Minibinder mutations against a THUMP domain-containing protein

The target was a THUMP domain-containing protein, or possibly a single domain of it. The binding site comprised a β-strand, an adjacent helix and nearby loops.

Target sequence: MEEANLLVTFEPTHKEAARAEIEEVLREIGEEPEIISVEEGMAFVKVSNPREAVKAIASLEDEKFKYTFFWWPVDRWCKAEIEEMKKHIKELQEGIGEEEKWKMDLSKRKTTKEWPKDLIIQLTEVVDKPNVDLENPEKIIRVVIIGEKAAISLLKKDELVKKR

Starting 73-residue minibinder: DDERVEKIVFRGKRFVVVLTKDGRVKFYADDELILSFPSSDVEVELKPRGNYLYVLLEKGDRSSVLRFRVEAQ

Folding the sequences together gives this model.
Amino acid sequence: MEEANLLVTFEPTHKEAARAEIEEVLREIGEEPEIISVEEGMAFVKVSNPREAVKAIASLEDEKFKYTFFWWPVDRWCKAEIEEMKKHIKELQEGIGEEEKWKMDLSKRKTTKEWPKDLIIQLTEVVDKPNVDLENPEKIIRVVIIGEKAAISLLKKDELVKKR
Amino acid sequence: DDERVEKIVFRGKRFVVVLTKDGRVKFYADDELILSFPSSDVEVELKPRGNYLYVLLEKGDRSSVLRFRVEAQ
């Protein structure tokens, strides 16, 4: 899982079709697909250059995507523990310009851990940048908790690619 | 009619978040509209912390947050 540098969400009831679609899409953009693992609704993929990959995927016709939804690069993997996540977020937030609009997205999957209701506030506190904008962000701190691990990325707006 | 969701007094200012019937979140400070954006079916909480007022938005397993610095009078 931590070897993955690209995450793809998909329709959970179509796991085999989604795997085939991911492989076909990656080959079409010139990557050699390496699917590390596939879990319910999410595929963990390793590519040579994840940011170039999502850029190429964004330019493909939406009609080519029947089962996959979101594609984005992973910058950091860590334990799903508040202090570990804060450490990586603090390092990544240096990539946000003082005048840039930003937001944090947090999602939790496959976790039985009891998280505080204000978890996103605690994670956001380490970001010392003034311009939060949920509608028109230029940068997105994307935090995805998956079981006991967290995938954390600092994304440009066009690096979180949405398909069907 | 608009539907009022949550209000708080923080550092001498009155803050109100309204979820409108047309699917917008509107945020007011001392009756002045500060921010309006489309968002429906979200739960909203106002949480003061330090010098900031946080607006927590939740929908299912996803969350996001706004942060406003509030100066003391």
């Amino acid at each position: 899982m931590e070897e993955a540098n690209l995450l793809v969400t998909f329709e959970p009831t179509h796991k085999e079709a989604a795997r085939a679609e991911i492989e076909e899409v990656l080959r079409e953009i010139g990557e050699e697909p390496e699917i590390i693992s596939v879990e319910e609704g999410m595929a963990f993929v390793k590519v040579s250059n994840p940011r170039e990959a999502v850029k190429a995927i964004a330019s493909l016709e939406d009609e080519k995507f029947k089962y996959t939804f979101f594609w984005w690069p992973v910058d950091r993997w860590c334990k799903a523990e508040i202090e570990e996540m804060k450490k990586h977020i603090k390092e990544l937030q240096e990539g946000i310009g003082e005048e840039e609009k930003w937001k944090m997205d947090l999602s939790k999957r496959k976790t039985t851990k009891e998280w505080p209701k204000d978890l996103i506030i605690q994670l956001t506190e380490v970001v010392d940048k003034p311009n939060v904008d949920l509608e028109n962000p230029e940068k997105i701190i994307r935090v995805v908790i998956i079981g006991e691990k967290a995938a954390i990325s600092l994304l440009k707006k066009d690096e979180l690619v949405k398909k069907r | 009619d608009d539907e009022r969701v949550e209000k708080i007094v923080f550092r001498g200012k009155r803050f109100v978040v309204v979820l409108t019937k047309d699917g917008r979140v509107k945020f007011y400070a001392d009756d002045e509209l500060i921010l309006s954006f489309p968002s429906s079916d979200v739960e909203v909480e106002l949480k003061p912390r330090g010098n900031y007022l946080y607006v927590l938005l939740e929908k299912g397993d996803r969350s996001s947050v706004l942060r406003f610095r509030v100066e003391a009078q």

All structures and binding outcomes here were computed, and none was tested by experiment. Each mutant was made from and compared with the template, meaning the best design at that point. Residues numbered above 100 belong to the target, and all others named here to the binder.

The first mutant, S63M, replaced a serine that made a backbone-to-backbone hydrogen bond with target Leu106 and rested against Ile120. Predicted affinity was lower. The binder could no longer be placed reliably, perhaps because methionine was too large for the space between the target's strand and helix.

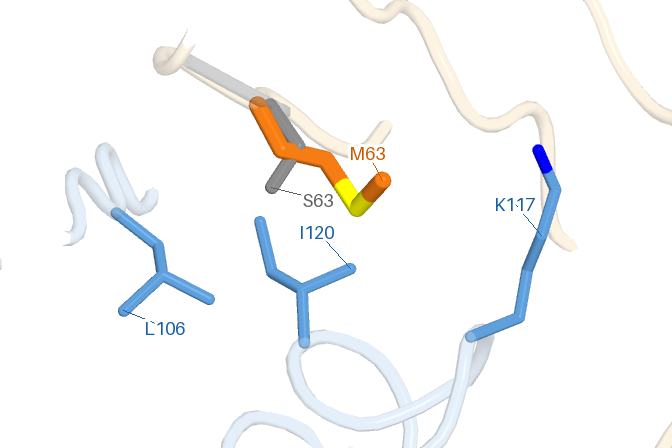
S63M is shown with the old side chain gray, the new one orange, and target Leu106, Lys117 and Ile120 blue. The close-ups each come from a single predicted structure, whose polar contacts are dashed; only those that persist from model to model count as bonds in the text.

R49E reversed the charge of an arginine that formed salt bridges with Asp118 and Glu125 of the target. The modelled interaction got much weaker. No dependable binding mode emerged, and the two acids probably repelled the incoming glutamate.

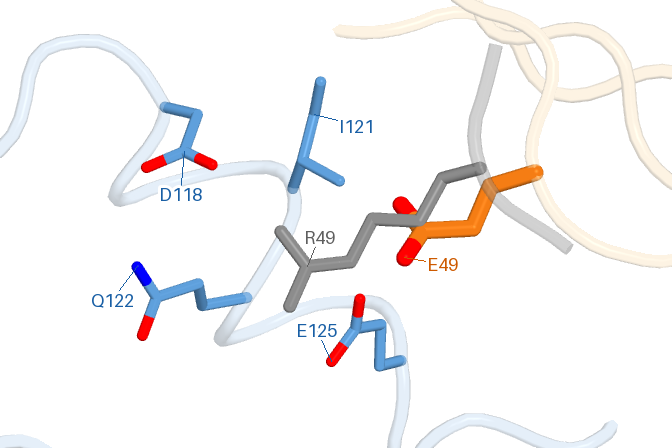
R49E is shown with target Asp118, Ile121, Gln122 and Glu125.

F37L+Y54K+R62M altered three binder strands. Phe37 had leaned on Leu134 and Glu135, Tyr54 had covered Ile121, and Arg62 had grazed Leu106 and Ser107. The combination was predicted to be very damaging. The model found no convincing complex, plausibly through loss of aromatic packing, though the mutations could not be judged separately.

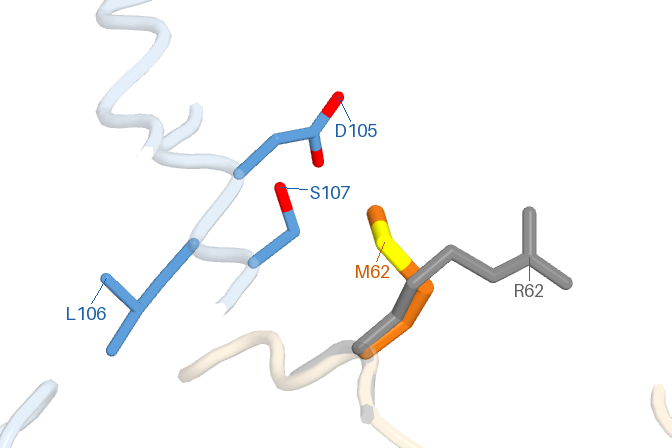
R62M is shown beside target Asp105, Leu106 and Ser107.

R49S put a small neutral residue in place of the arginine bridging Asp118 and Glu125. By the model, this mutant was less likely to bind. Its placement was uncertain, but the penalty was milder than with glutamate, consistent with losing an attraction without adding a repulsion.

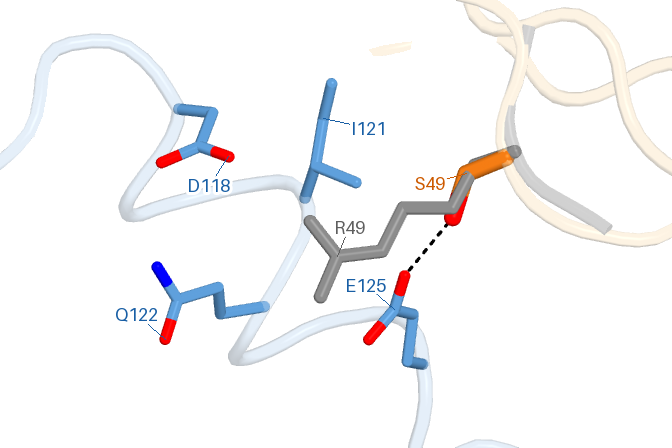
R49S is drawn with target Asp118, Ile121, Gln122 and Glu125.

P38R exchanged a strand proline that lay against target Glu135. Predicted affinity was higher, and the mutant became the template. Arg38 made only glancing contact with Glu135, so the contacts did not explain the gain. Longer-range charge attraction may have helped, as may restoring the backbone NH that proline lacks.

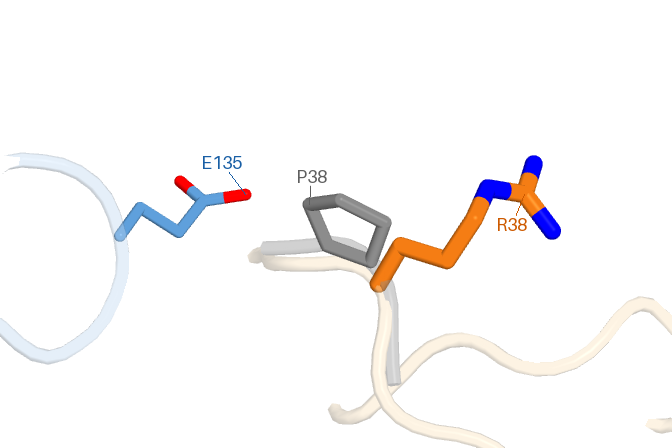
P38R is shown next to target Glu135.

K47D replaced a lysine that lay across Ile121 on the target helix. The change was computed to be strongly unfavorable. No reliable complex was obtained. Aspartate lacks lysine's long hydrocarbon stem, and it probably also brought negative charge too close to Asp118.

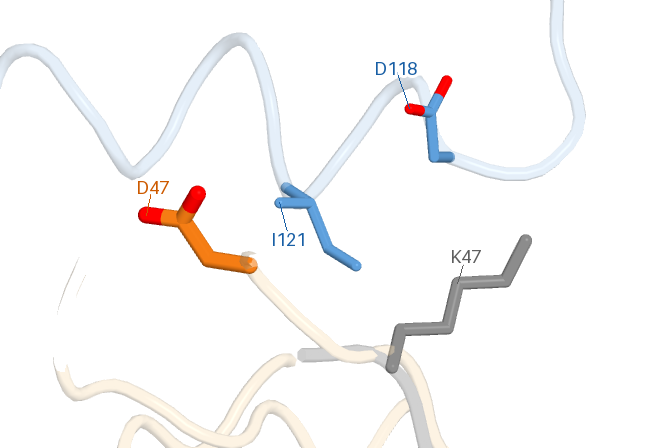
K47D is overlaid on the earlier design's pose, with target Asp118 and Ile121.

D61N neutralized a loop aspartate whose backbone hydrogen-bonded to that of target Lys108. The modelled interaction got stronger, and the mutation was kept. Asn61 preserved that bond and added another to the Lys108 backbone, probably because an amide can donate a hydrogen bond where a carboxylate cannot.

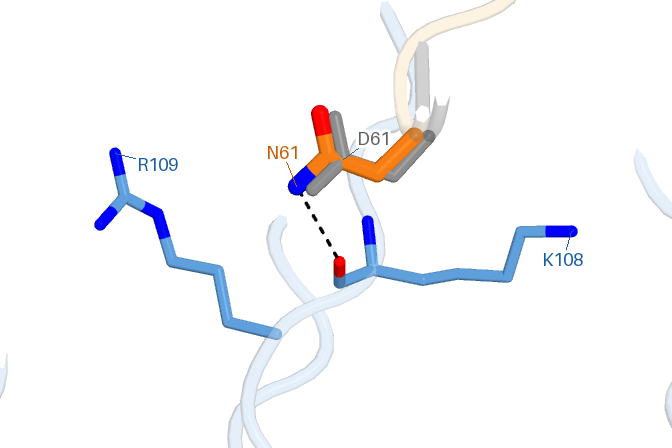
D61N is shown with target Lys108 and Arg109.

In E45D+R62H+S64L, the original Glu45 had formed a salt bridge with Lys117, Arg62 had sat near the like-charged Arg142, and Ser64 had only brushed Met104, Asp105, Ile120 and Leu134. The set was predicted to be advantageous and was carried forward. His62 hydrogen-bonded to and rested on Asp105, Leu64 met Asp105 and Leu134, and Ser63 settled against Leu106. Asp45 had no stable partner, and Asn61 lost its extra bond. A closer fit along the target strand and less repulsion may have outweighed those losses.

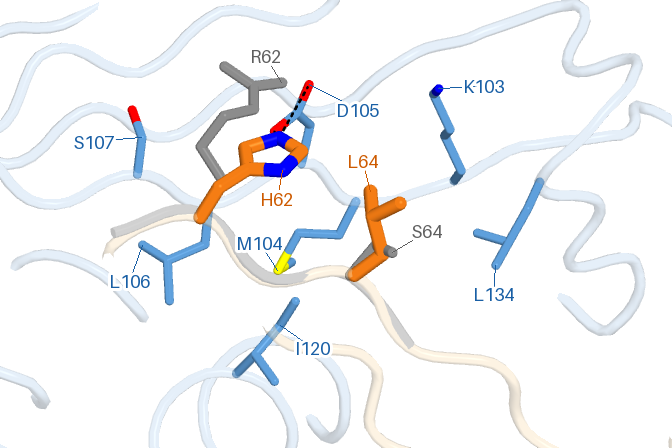
S64L and R62H are shown with target Lys103 through Ser107, Ile120 and Leu134.

R38Y+R49S+L64S changed the arginine skimming Glu135, the arginine paired with Asp118 and Glu125, and the leucine against Asp105 and Leu134. Predicted affinity was far lower. Tyr38 still only skimmed Glu135, Ser49 offered a hydrogen bond to Glu125 in place of the salt bridges, and Ser64 hardly reached the target. His62 also let go of Asp105. Since R49S had been harmful alone, it probably accounted for part of the drop.

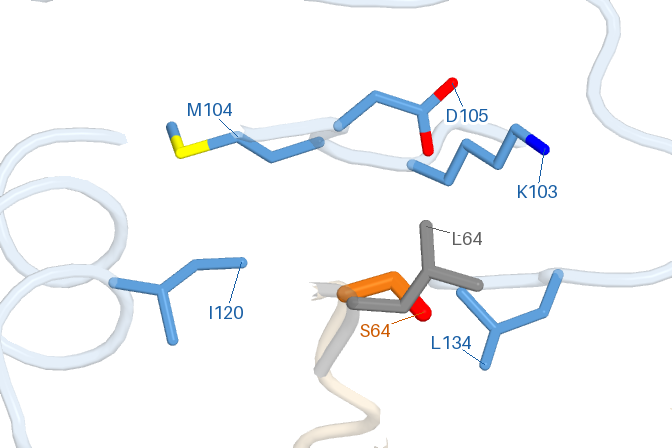
L64S is drawn with target Lys103, Met104, Asp105, Ile120 and Leu134.

R67D replaced an arginine that hydrogen-bonded to the backbone of Thr124, Val127 and Lys129, where the target helix ran into a loop. The model rated this mutant much less likely to bind and gave it no trustworthy position. Backbone carbonyls at a helix end favor donors and positive charge, and aspartate supplies neither.

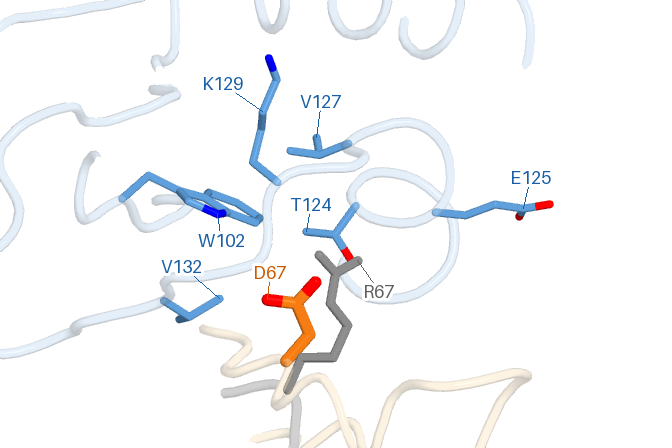
R67D is shown with target Trp102, Thr124, Glu125, Val127, Lys129 and Val132.

D22E lengthened a loop residue that had no lasting contact with the target. It was predicted to be tolerated, with about the same affinity, and the template stayed as it was. Glu22 kept the charge and likewise stayed out of the interface.

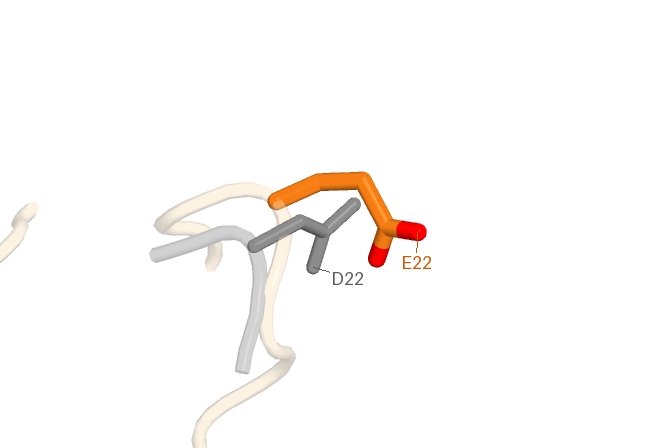
D22E is shown with no target residue near enough to draw.

K47I+L66F changed the lysine on Ile121 and a leucine on Leu134. The pair was computed to be favorable and entered the template. Ile47 stayed on Ile121, while Phe66 reached both Val132 and Leu134. Elsewhere, salt bridges formed from Arg24 to Glu135 and from Asp45 to Lys117, and Leu56 met Lys117, although His62 released Asp105 and Arg49 lay less closely on Glu125. Better coverage of hydrophobic surface was a likely cause, but neither mutation was tested alone.

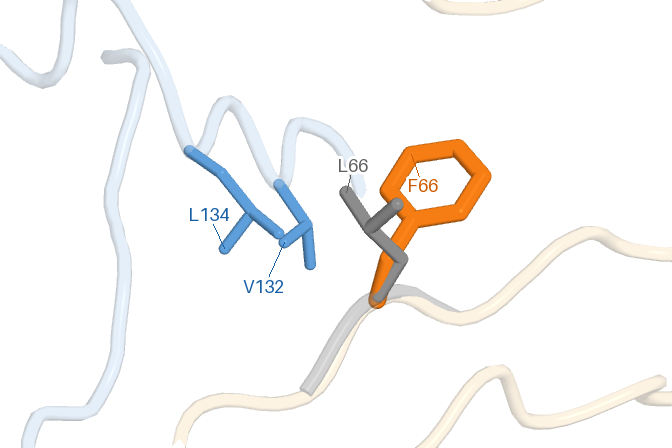
L66F is shown beside target Val132 and Leu134.

I47M+R67Y replaced the isoleucine on Ile121 and the arginine bonded to the backbone at the helix end. The modelled interaction became far weaker. Met47 touched Lys117 and Ile121, and Tyr67 lay against Trp102, Thr124 and Val132 but hydrogen-bonded only to Lys129. The salt bridges from Arg24 to Glu135 and from Glu58 to Lys117 also disappeared. The added packing apparently could not make up for the lost polar contacts.

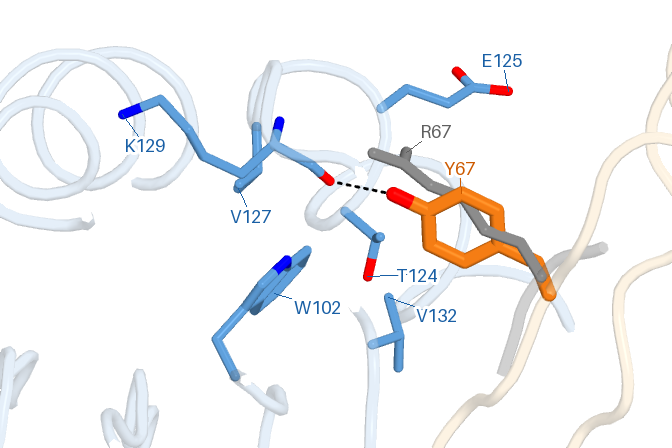
R67Y is drawn among target Trp102, Thr124, Val127, Lys129 and Val132.

D45N removed the charge from an aspartate that lay against Lys117 and formed a salt bridge with it. Predicted affinity was essentially unchanged, and the mutation was not adopted. Asn45 scarcely reached Lys117, suggesting that this bridge mattered little, perhaps because Glu58 also paired with that lysine.

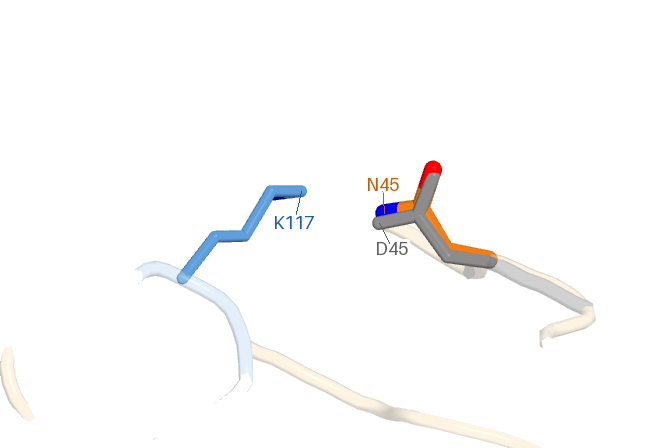
D45N is shown next to target Lys117.

I47R+N61Y+R67Q altered the isoleucine on Ile121, the asparagine bonded to and resting on Lys108, and the arginine at the target's helix end. Together they were predicted to be severely damaging. Arg47 still lay on Ile121 and Tyr61 kept the backbone bond, but Gln67 merely touched Val132, and Asp45, Leu56 and Glu58 lost their hold on Lys117. The missing Arg67 hydrogen bonds were a plausible cause, in line with the other substitutions there.

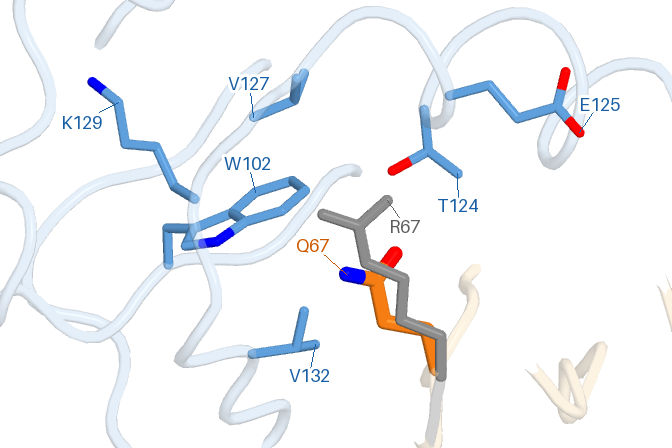
R67Q is shown with target Trp102, Thr124, Val127, Lys129 and Val132.

L35A trimmed a strand leucine that made no consistent contact with the target. By the model, this mutant was more likely to bind, and it became the template. Ala35 did not engage the target either, but Arg38 gained a backbone hydrogen bond to Glu135, and His62 moved from Ser107 back to Asp105. The effect was presumably indirect, through a small shift in how the binder's sheet sat.

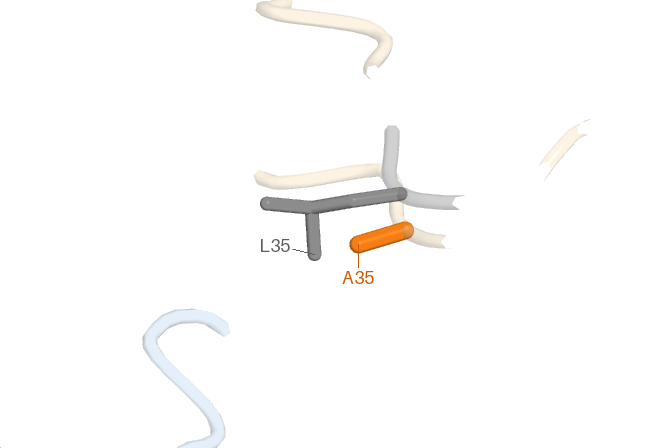
L35A is shown without target residues, as none lay close enough.

V44I+R49A+V65I changed a valine with no stable target contact, the arginine bridging Asp118 and Glu125, and a valine against Ile120 and Thr124. The result was computed to be unfavorable. Ile65 additionally reached Ile121, but Ile44 and Ala49 had no steady partners, and Leu56 left Lys117. Loss of the Arg49 salt bridges probably outweighed any gain in packing.

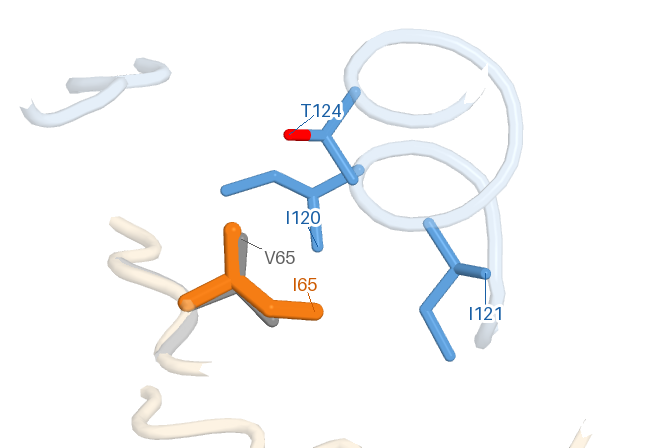
V65I is shown with target Ile120, Ile121 and Thr124.

The best design overall was the template produced by L35A. It carried L35A+P38R+E45D+K47I+D61N+R62H+S64L+L66F, had a confidently modelled interface, and had far higher predicted affinity than the starting design.

Final sequence: DDERVEKIVFRGKRFVVVLTKDGRVKFYADDELIASFRSSDVEVDLIPRGNYLYVLLEKGNHSLVFRFRVEAQ

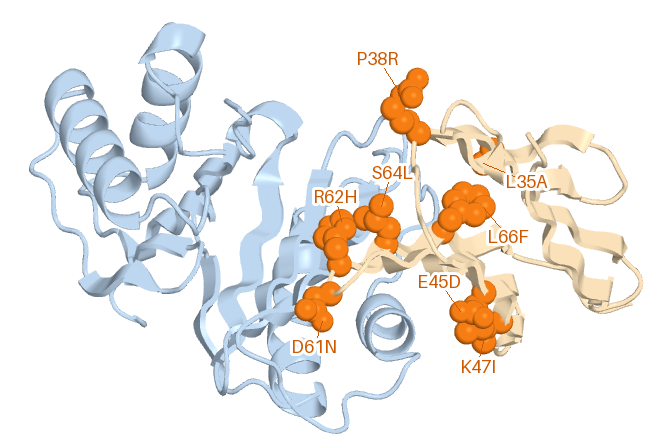
The final complex is shown with the target pale blue, the binder pale orange, and side chains that differ from the start as orange spheres.

Overall, the predictions favored a binder that paired its backbone with target Leu106 and Lys108 through positions 63 and 61, and that held the helix region with two arginines. Arg49 bridged Asp118 and Glu125, while Arg67 bonded to the backbone of Thr124, Val127 and Lys129. Every mutant lacking either had lower predicted affinity. Along the target strand, the model preferred small serine to methionine at 63 and asparagine to aspartate at 61, with His62 and Leu64, introduced together, facing Asp105.

The favored design also covered the hydrophobic patches, with Ile47, Tyr54 and Val65 over Ile120, Ile121 and Thr124, and aromatic Phe37 and Phe66 around Leu134. Arginine was preferred to proline at 38 and alanine to leucine at 35, whereas the charge at 45 appeared dispensable. The predictions argued against acidic residues at 47, 49 or 67, against bulk at 63, and against trading the arginines' polar contacts for extra packing.